Scientist: The target is the autoproteolytic subunit of bacterial translesion error-prone DNA polymerase V.

Its sequence is: MIDTYKILLPLYVSPIQAGFPSPADDYIELELNLNEHLIQNPSATFCVKVKGNSMEGANIHAGDILLVDRSKPATSGKVVVAVLNGEFTVKRLLLTEKGTYLVPEHPAYKPIPISEDSEFQIWGVVTYTIHKH

The starting minibinder is: EDELIEIFLFDEGDRLEESFGYIPSSSKEFIEEQIRYVERILERNKDLSKEAKEFLREFISFLKKKLERQ

In silico complex, binder last:
């Protein structure tokens, strides 16, 4: 059974910020479907719940939910979910002439070089972090 | 340090209500239960997209490799 569920949320913008001078009570309402806004490729997207703290410098904290898109190319500078030596990890990918690195965003951690002996597989590119307050 | 990952799958046009999780240093028995759980999802949800099925099979392959290392 297919369940096509939509929640439309109002998104209010100031007419001045939208390029229209107007009285203060005039607002432009845009409709936002969060699934459509956040998920470009639904069949290739999964979610990950974070436990560790190695990506705090990228505002990824324990308990956060990450949206991960398997259809996006994993280019240098992207935050990726990967398997390294049998364990899942979330790191920034760095592709250089000297090799591939997984880079934590935390001062206590060092870049991790990926060697020919490493079991390394990128599972997808992180597109959004959902942080509950 | 182990990072516990809880994985949720969304599929276009279908809602997958199940979540997956594992603890990387979990016992052999727990990993076996996770494999059976994901296999059951594939059996019960035959109309999942091609991409969703590939993801679940890839996750099963990861779990089986992890089990072999125990």
């Amino acid at each position: 059974m297919i369940d096509t569920y939509k929640i439309l949320l109002p998104l209010y913008v100031s007419p001045i910020q939208a390029g229209f001078p107007s009285p203060a009570d005039d607002y432009i309402e845009l409709e936002l479907n969060l699934n459509e806004h956040l998920i470009q490729n639904p069949s290739a997207t999964f979610c990950v719940k974070v436990k560790g703290n190695s990506m705090e410098g990228a505002n990824i904290h324990a308990g956060d939910i990450l949206l991960v898109d398997r259809s996006k190319p994993a280019t240098s500078g992207k935050v990726v979910v990967a398997v390294l030596n049998g364990e899942f990890t979330v790191k920034r990918l760095l592709l250089t002439e000297k090799g591939t690195y997984l880079v934590p965003e935390h001062p206590a951690y060092k870049p991790i070089p990926i060697s020919e002996d490493s079991e390394f597989q990128i599972w997808g590119v992180v597109t959004y972090t959902i942080h509950k307050h | 340090e182990d990072e516990l990952i809880e994985i949720f799958l969304f599929d276009e046009g279908d809602r997958l209500e199940e979540s997956f999780g594992y603890i990387p240093s979990s016992s052999k028995e727990f990993i076996e239960e996770q494999i059976r759980y994901v296999e059951r999802i594939l059996e019960r949800n035959k109309d999942l997209s091609k991409e969703a099925k590939e993801f679940l099979r890839e996750f099963i392959s990861f779990l089986k490799k992890k089990l072999e290392r125990q």

All structures and effects on binding here are computed estimates, presumably reasonable, rather than measurements.

In which direction does changing the binder's phenylalanine 55 to aspartate push binding?

Colleague: Downward, by prediction. Neither version has a reliable placement on the target, so there are no contacts to compare. Exchanging a large hydrophobic ring in the second helix for a short, charged side chain may remove useful packing.

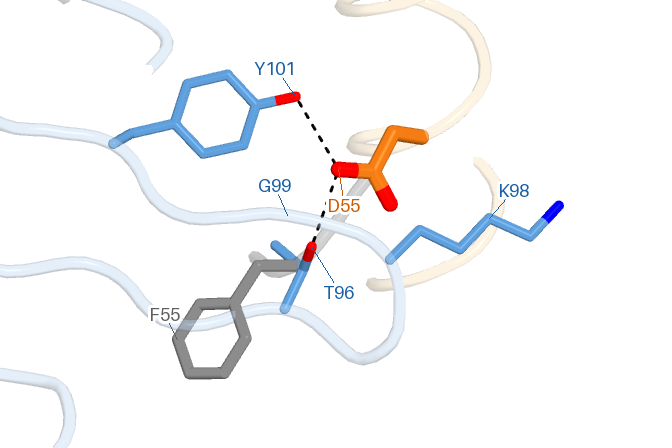
Phenylalanine 55 to aspartate, with the old side chain gray, the new one orange, and target residues Thr96, Lys98, Gly99 and Tyr101 blue. The close-ups each come from a single predicted structure, whose polar contacts are dashed; the description keeps to bonds found in a majority of the models.

Scientist: How would glutamate 3 to aspartate change the binder's engagement with the target?

Colleague: Predicted engagement is about unchanged. This strand position keeps its negative charge and loses one methylene group, and the binder's placement remains uncertain.

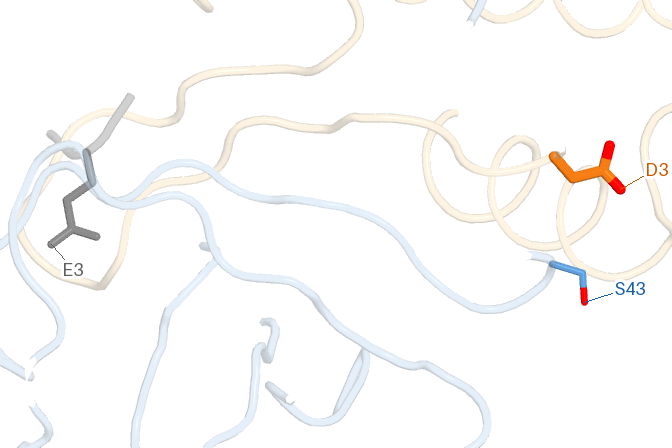
Glutamate 3 to aspartate, with target Ser43.

Scientist: With phenylalanine 55 to isoleucine and phenylalanine 62 to valine, does the binder become more or less sticky?

Colleague: Less sticky, in the prediction. Both second-helix positions stay hydrophobic, but the new side chains are smaller and beta-branched, a shape that helices tend to disfavor. Without dependable contacts that is only an inference, and I can't divide the blame between them.

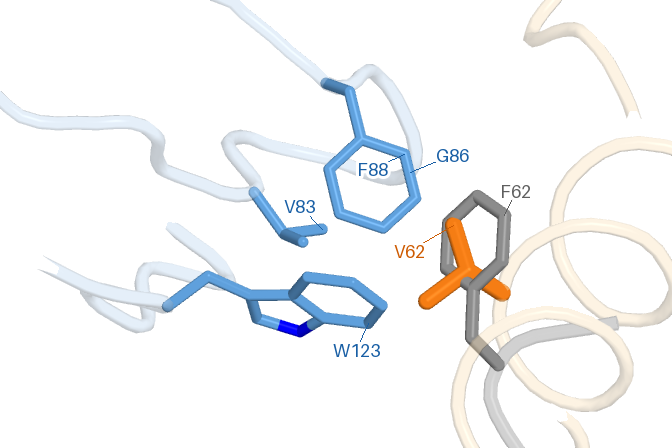
Phenylalanine 62 to valine, with target Val83, Gly86, Phe88 and Trp123.

Scientist: Is the candidate with glutamate 12 to tyrosine and glutamate 58 to tryptophan an improvement?

Colleague: No, it's a predicted step backward. Two acids, one in a loop and one in the second helix, become bulky aromatics. Neither version docks convincingly, so contacts can't tell us which substitution hurts.

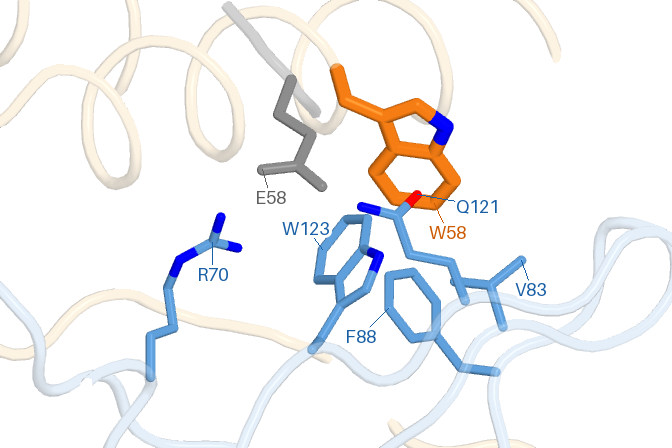
Glutamate 58 to tryptophan, with target Arg70, Phe88, Gln121 and Trp123.

Scientist: Would glycine 13 to tyrosine bind better or worse than the parent sequence, our best so far?

Colleague: Neither; it's expected to bind about the same. A flexible loop residue acquires a ring, but the binder still finds no clear seat. The starting design remains the parent sequence.

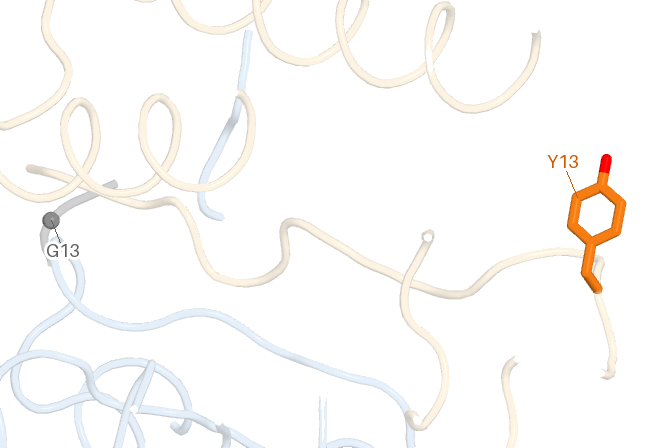
Glycine 13 to tyrosine, with no target residue near enough to show.

Scientist: Which way does phenylalanine 8 to isoleucine push binding?

Colleague: Nowhere much; predicted binding stays put. This candidate does have a readable placement, with its strand residue Ile8 resting against target Cys47 and their backbones hydrogen bonding. Those contacts bring no clear advantage, so Phe8 stays.

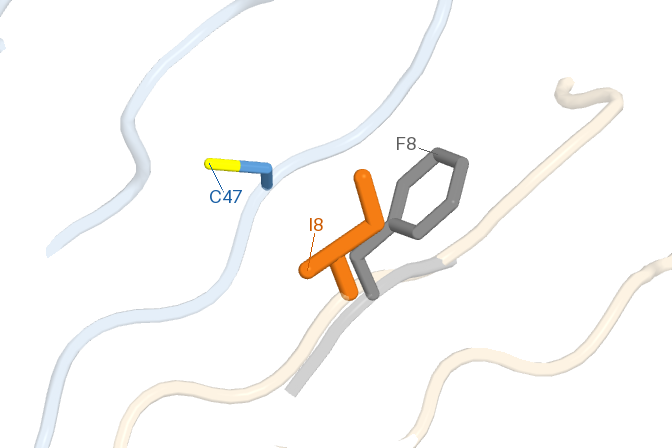
Phenylalanine 8 to isoleucine, with target Cys47.

Scientist: How would aspartate 2 to valine change engagement?

Colleague: It strengthens predicted engagement, and this becomes the parent sequence. The previously uncertain placement is now defined, although Val2 only grazes target Lys51 and Gly52. So little contact hardly explains the gain. Valine favors strands much more than aspartate does, so it may steady the binder's strand for pairing with the target.

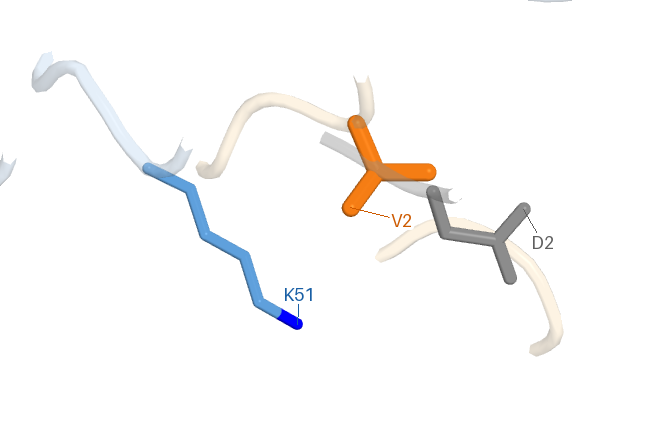
Aspartate 2 to valine, with target Lys51.

Scientist: Does phenylalanine 55 to threonine make the binder more or less sticky?

Colleague: Less sticky, as modelled. In the parent sequence, Phe55 nestles against target Phe46, Arg70 and Trp123, whereas with threonine the placement becomes unreliable. Aspartate also fares worse here, as does the pair containing isoleucine, which suggests that this patch wants a broad aromatic side chain.

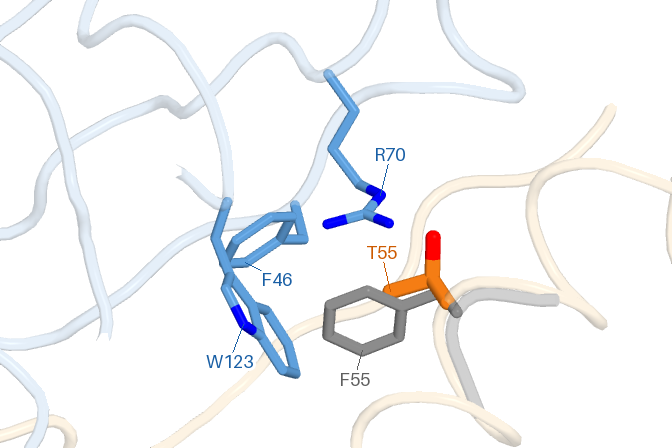
Phenylalanine 55 to threonine, with target Phe46, Arg70 and Trp123.

Scientist: Is phenylalanine 62 to glutamine an improvement over the parent sequence?

Colleague: No, it's a large step backward in predicted binding. Phe62, two helical turns beyond Phe55, lies against target Val83, Phe88 and Trp123. With glutamine, the binder no longer docks convincingly. A polar amide is probably a poor match for that hydrophobic surface, and the earlier pair containing valine hints that size may matter too.

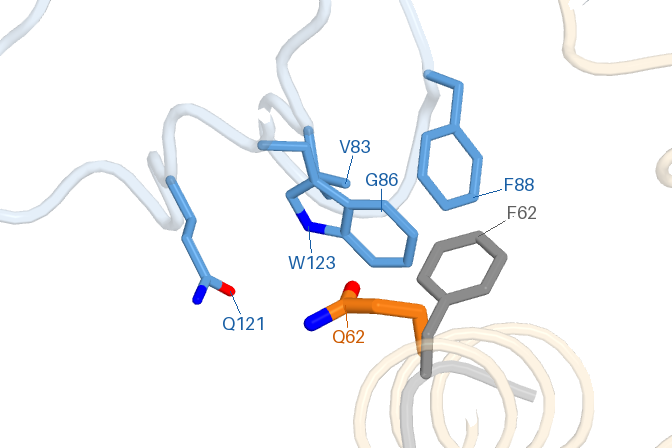
Phenylalanine 62 to glutamine, with target Val83, Phe88 and Trp123.

Scientist: Would leucine 4 to isoleucine with aspartate 14 to glycine bind better or worse?

Colleague: Far better, by prediction, and both are carried forward. Leu4 makes a backbone hydrogen bond with target Lys49; in the shifted complex, Ile4 instead packs against target Val48, Val81 and Phe88. In the loop, Asp14 has no lasting contact, while Gly14 just brushes target Pro42. The binder's Glu1 also gains a salt bridge to target Lys91 and backbone hydrogen bonds to target Asn53 and Tyr109. Isoleucine suits strands and hydrophobic patches, and glycine may relax the loop, but neither can be credited alone.

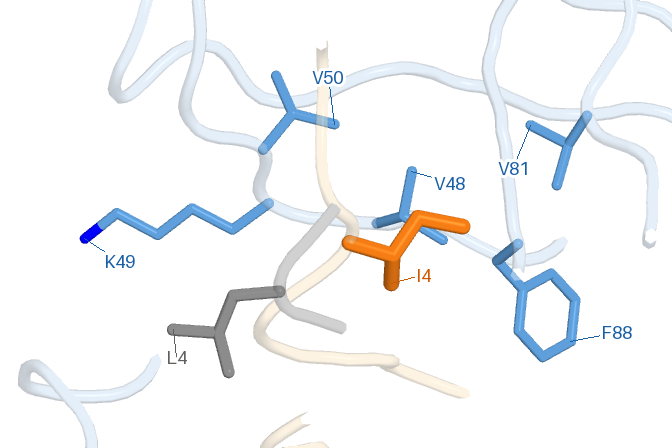
Leucine 4 to isoleucine, with target Val48, Lys49, Val50, Val81 and Phe88.

Scientist: In which direction do glutamate 51 to arginine and glutamate 58 to glutamine push binding?

Colleague: Predicted binding holds about level, so neither is kept. On the second helix, Arg51 retains the contact with target Ser43 and adds a hydrogen bond to target Pro42's backbone. Gln58 stays against target Trp123, but trades a salt bridge with target Arg70 for a hydrogen bond and loses the bond to target Gln121. Elsewhere, binder Tyr22 picks up target Glu87. These differences may be small, or may cancel.

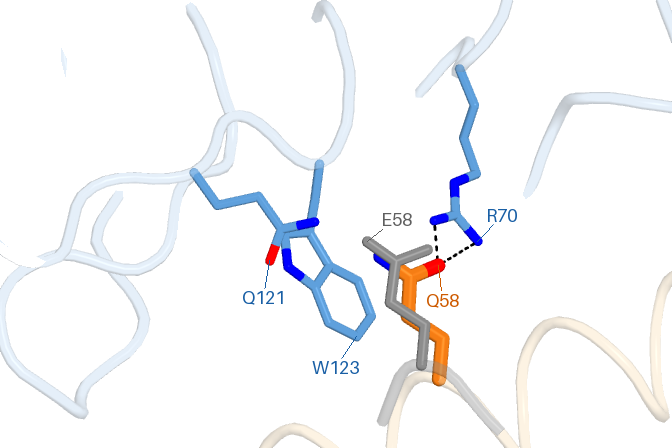
Glutamate 58 to glutamine, with target Arg70, Gln121 and Trp123.

Scientist: How would glutamate 3 to alanine affect engagement?

Colleague: Modelled engagement is about unchanged, and Glu3 stays. Alanine gives up the salt bridge and packing with target Lys51 but preserves the hydrogen bond between their backbones. Since aspartate is also neutral in effect here, the backbone probably matters more than the side chain.

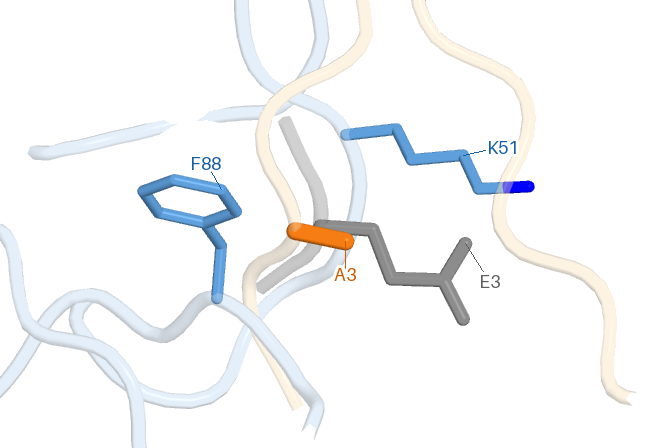
Glutamate 3 to alanine, with target Lys51 and Phe88.

Scientist: With aspartate 11 to histidine, what happens to stickiness?

Colleague: The binder is predicted to be far less sticky. Asp11, in the loop, only skims target Pro42 and Ser43, and His11 makes no consistent contact. Yet the binder shifts, and its Glu1 loses target Asn53, Lys91 and Tyr109. The local contacts don't explain so large a drop; aspartate may help shape the loop.

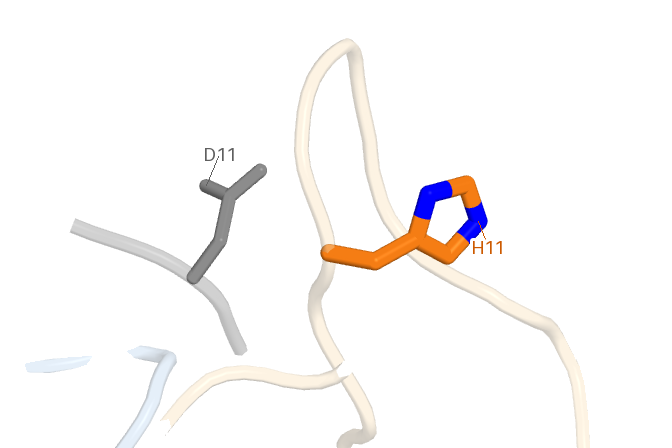
Aspartate 11 to histidine, with no target residue close enough to draw.

Scientist: Is tyrosine 37 to arginine an improvement?

Colleague: No, it's a computed step backward. Neither residue holds onto the target from this position in the first helix. The binder nevertheless moves: its Glu1 switches backbone partners from target Asn53 to Lys51, and its Val2 loses a hydrogen bond to target Ser54 while meeting target Val48 and Phe88. Perhaps tyrosine supports the binder's own fold.

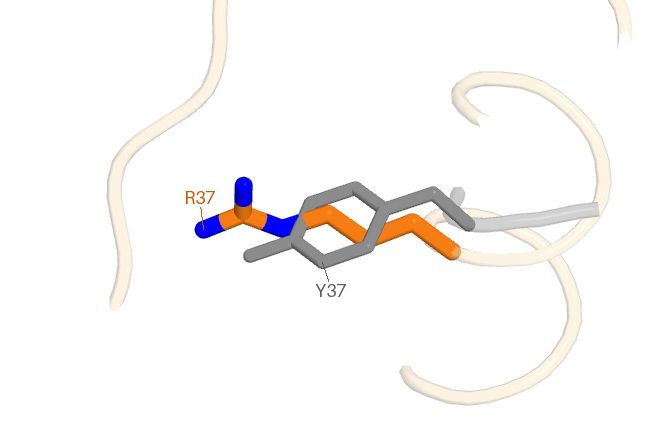
Tyrosine 37 to arginine, with no target residue within drawing range.

Scientist: Would the arginine 69 to serine candidate bind better or worse than the parent sequence?

Colleague: Worse, by prediction. From the end of the second helix, Arg69 forms a salt bridge with target Glu119, lies against target Asn85 and hydrogen bonds to its backbone. Serine keeps none of this, and the binder shifts. It presumably lacks both the reach and the charge.

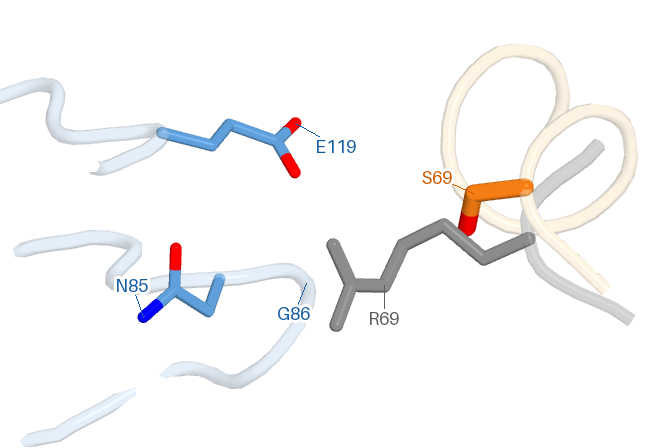
Arginine 69 to serine, with target Asn85, Gly86 and Glu119.

Scientist: Which way do glutamate 6 to alanine and isoleucine 23 to alanine push binding?

Colleague: Downward, as computed. In the strand, Glu6 pairs its backbone with target Lys49, whereas Ala6 merely grazes target Cys47 in a shifted complex. Binder Glu1 again loses target Asn53, Lys91 and Tyr109. Loop position 23 has no stable target contact either way. Alanine can make the same backbone bonds, so the cause may be a less stable strand or lost internal packing, from either substitution.

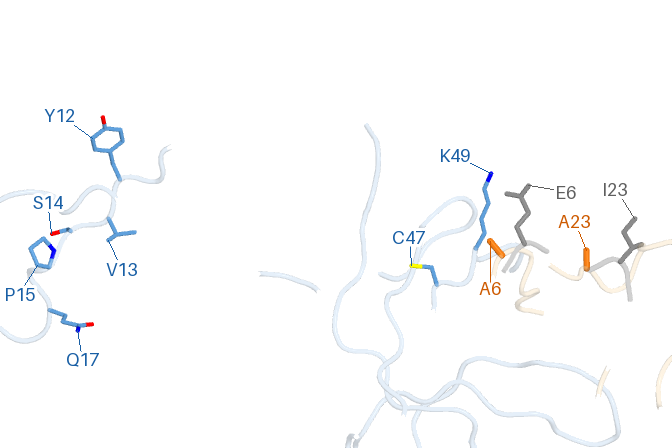
Glutamate 6 to alanine and isoleucine 23 to alanine, with target residues including Tyr12, Cys47 and Lys49.

Scientist: How would phenylalanine 8 to tyrosine change engagement?

Colleague: It strengthens predicted engagement and joins the parent sequence. Tyr8 keeps the backbone bond and packing with target Cys47 and also reaches target Val48. That broader contact may help, since both phenylalanine and isoleucine pack against Cys47 alone. Binder Tyr22 gains a hydrogen bond to target Glu87, though that also appears in an earlier candidate with no net benefit. Meanwhile, binder Glu1 lets go of target Asn53, so that bond seems dispensable.

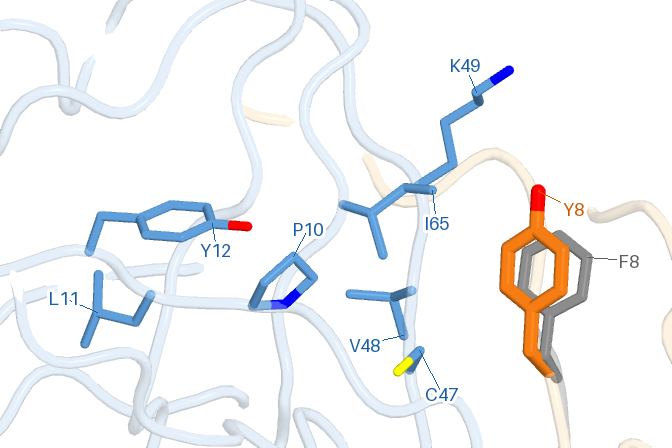
Phenylalanine 8 to tyrosine, with target residues including Tyr12, Cys47, Val48 and Lys49.

Scientist: With glutamate 51 to aspartate, is the binder more or less sticky?

Colleague: About equally sticky, in the prediction. The shorter acid still rests on target Ser43. Binder Phe55 gains contact with target Arg70 without a clear benefit, so Glu51 stays.

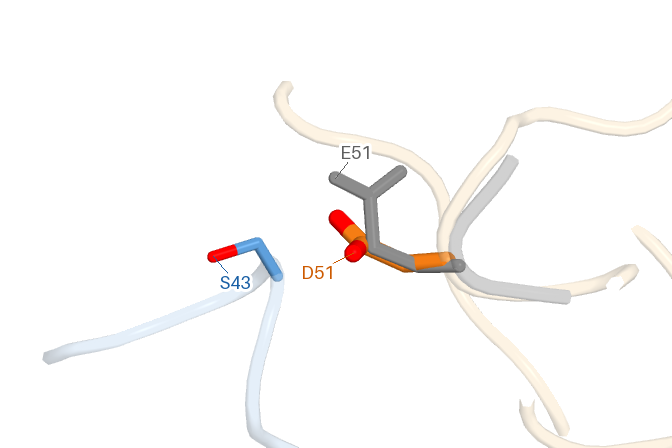
Glutamate 51 to aspartate, with target Ser43.

Scientist: Which candidate is best overall?

Colleague: The one combining aspartate 2 to valine, leucine 4 to isoleucine, phenylalanine 8 to tyrosine and aspartate 14 to glycine. It is predicted to bind far better than the start, with a confidently modelled interface.

Its sequence is: EVEIIEIYLFDEGGRLEESFGYIPSSSKEFIEEQIRYVERILERNKDLSKEAKEFLREFISFLKKKLERQ

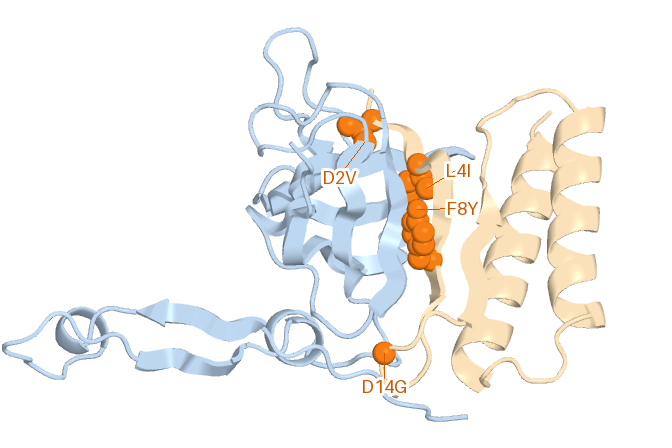
The final complex, with the target pale blue, the binder pale orange, and side chains that differ from the start as orange spheres.

Scientist: What does this target want from a binder?

Colleague: The predictions favor a strand that pairs with the target's strand, alongside a helix that covers an aromatic patch. Binder positions 3, 5, 6 and 8 make backbone hydrogen bonds along target Cys47, Lys49 and Lys51. Branched hydrophobic side chains suit positions 2 and 4: Val2 ends up against target Val50, Met55 and Val90, and Ile4 against target Val48 and Phe88, although its benefit is seen only together with Gly14. Tyrosine is preferred at position 8.

On the helix, the predictions favor large aromatics. Binder Phe55, Phe59 and Phe62 all meet target Trp123 and between them cover target Phe46, Val83 and Phe88, though Phe59 is never varied. Complementary charges lie around these patches, with binder Glu1, Glu58, Lys66 and Arg69 meeting target Lys91, Arg70, Glu87 and Glu119, respectively. The evidence is clearest for a long, positive side chain at 69, while positions 3 and 51 appear tolerant.

The predictions argue against smaller or polar replacements at binder positions 55 and 62. They also favor keeping the binder's Asp11 and Tyr37, which have little or no contact with the target but may hold the binding surface in shape.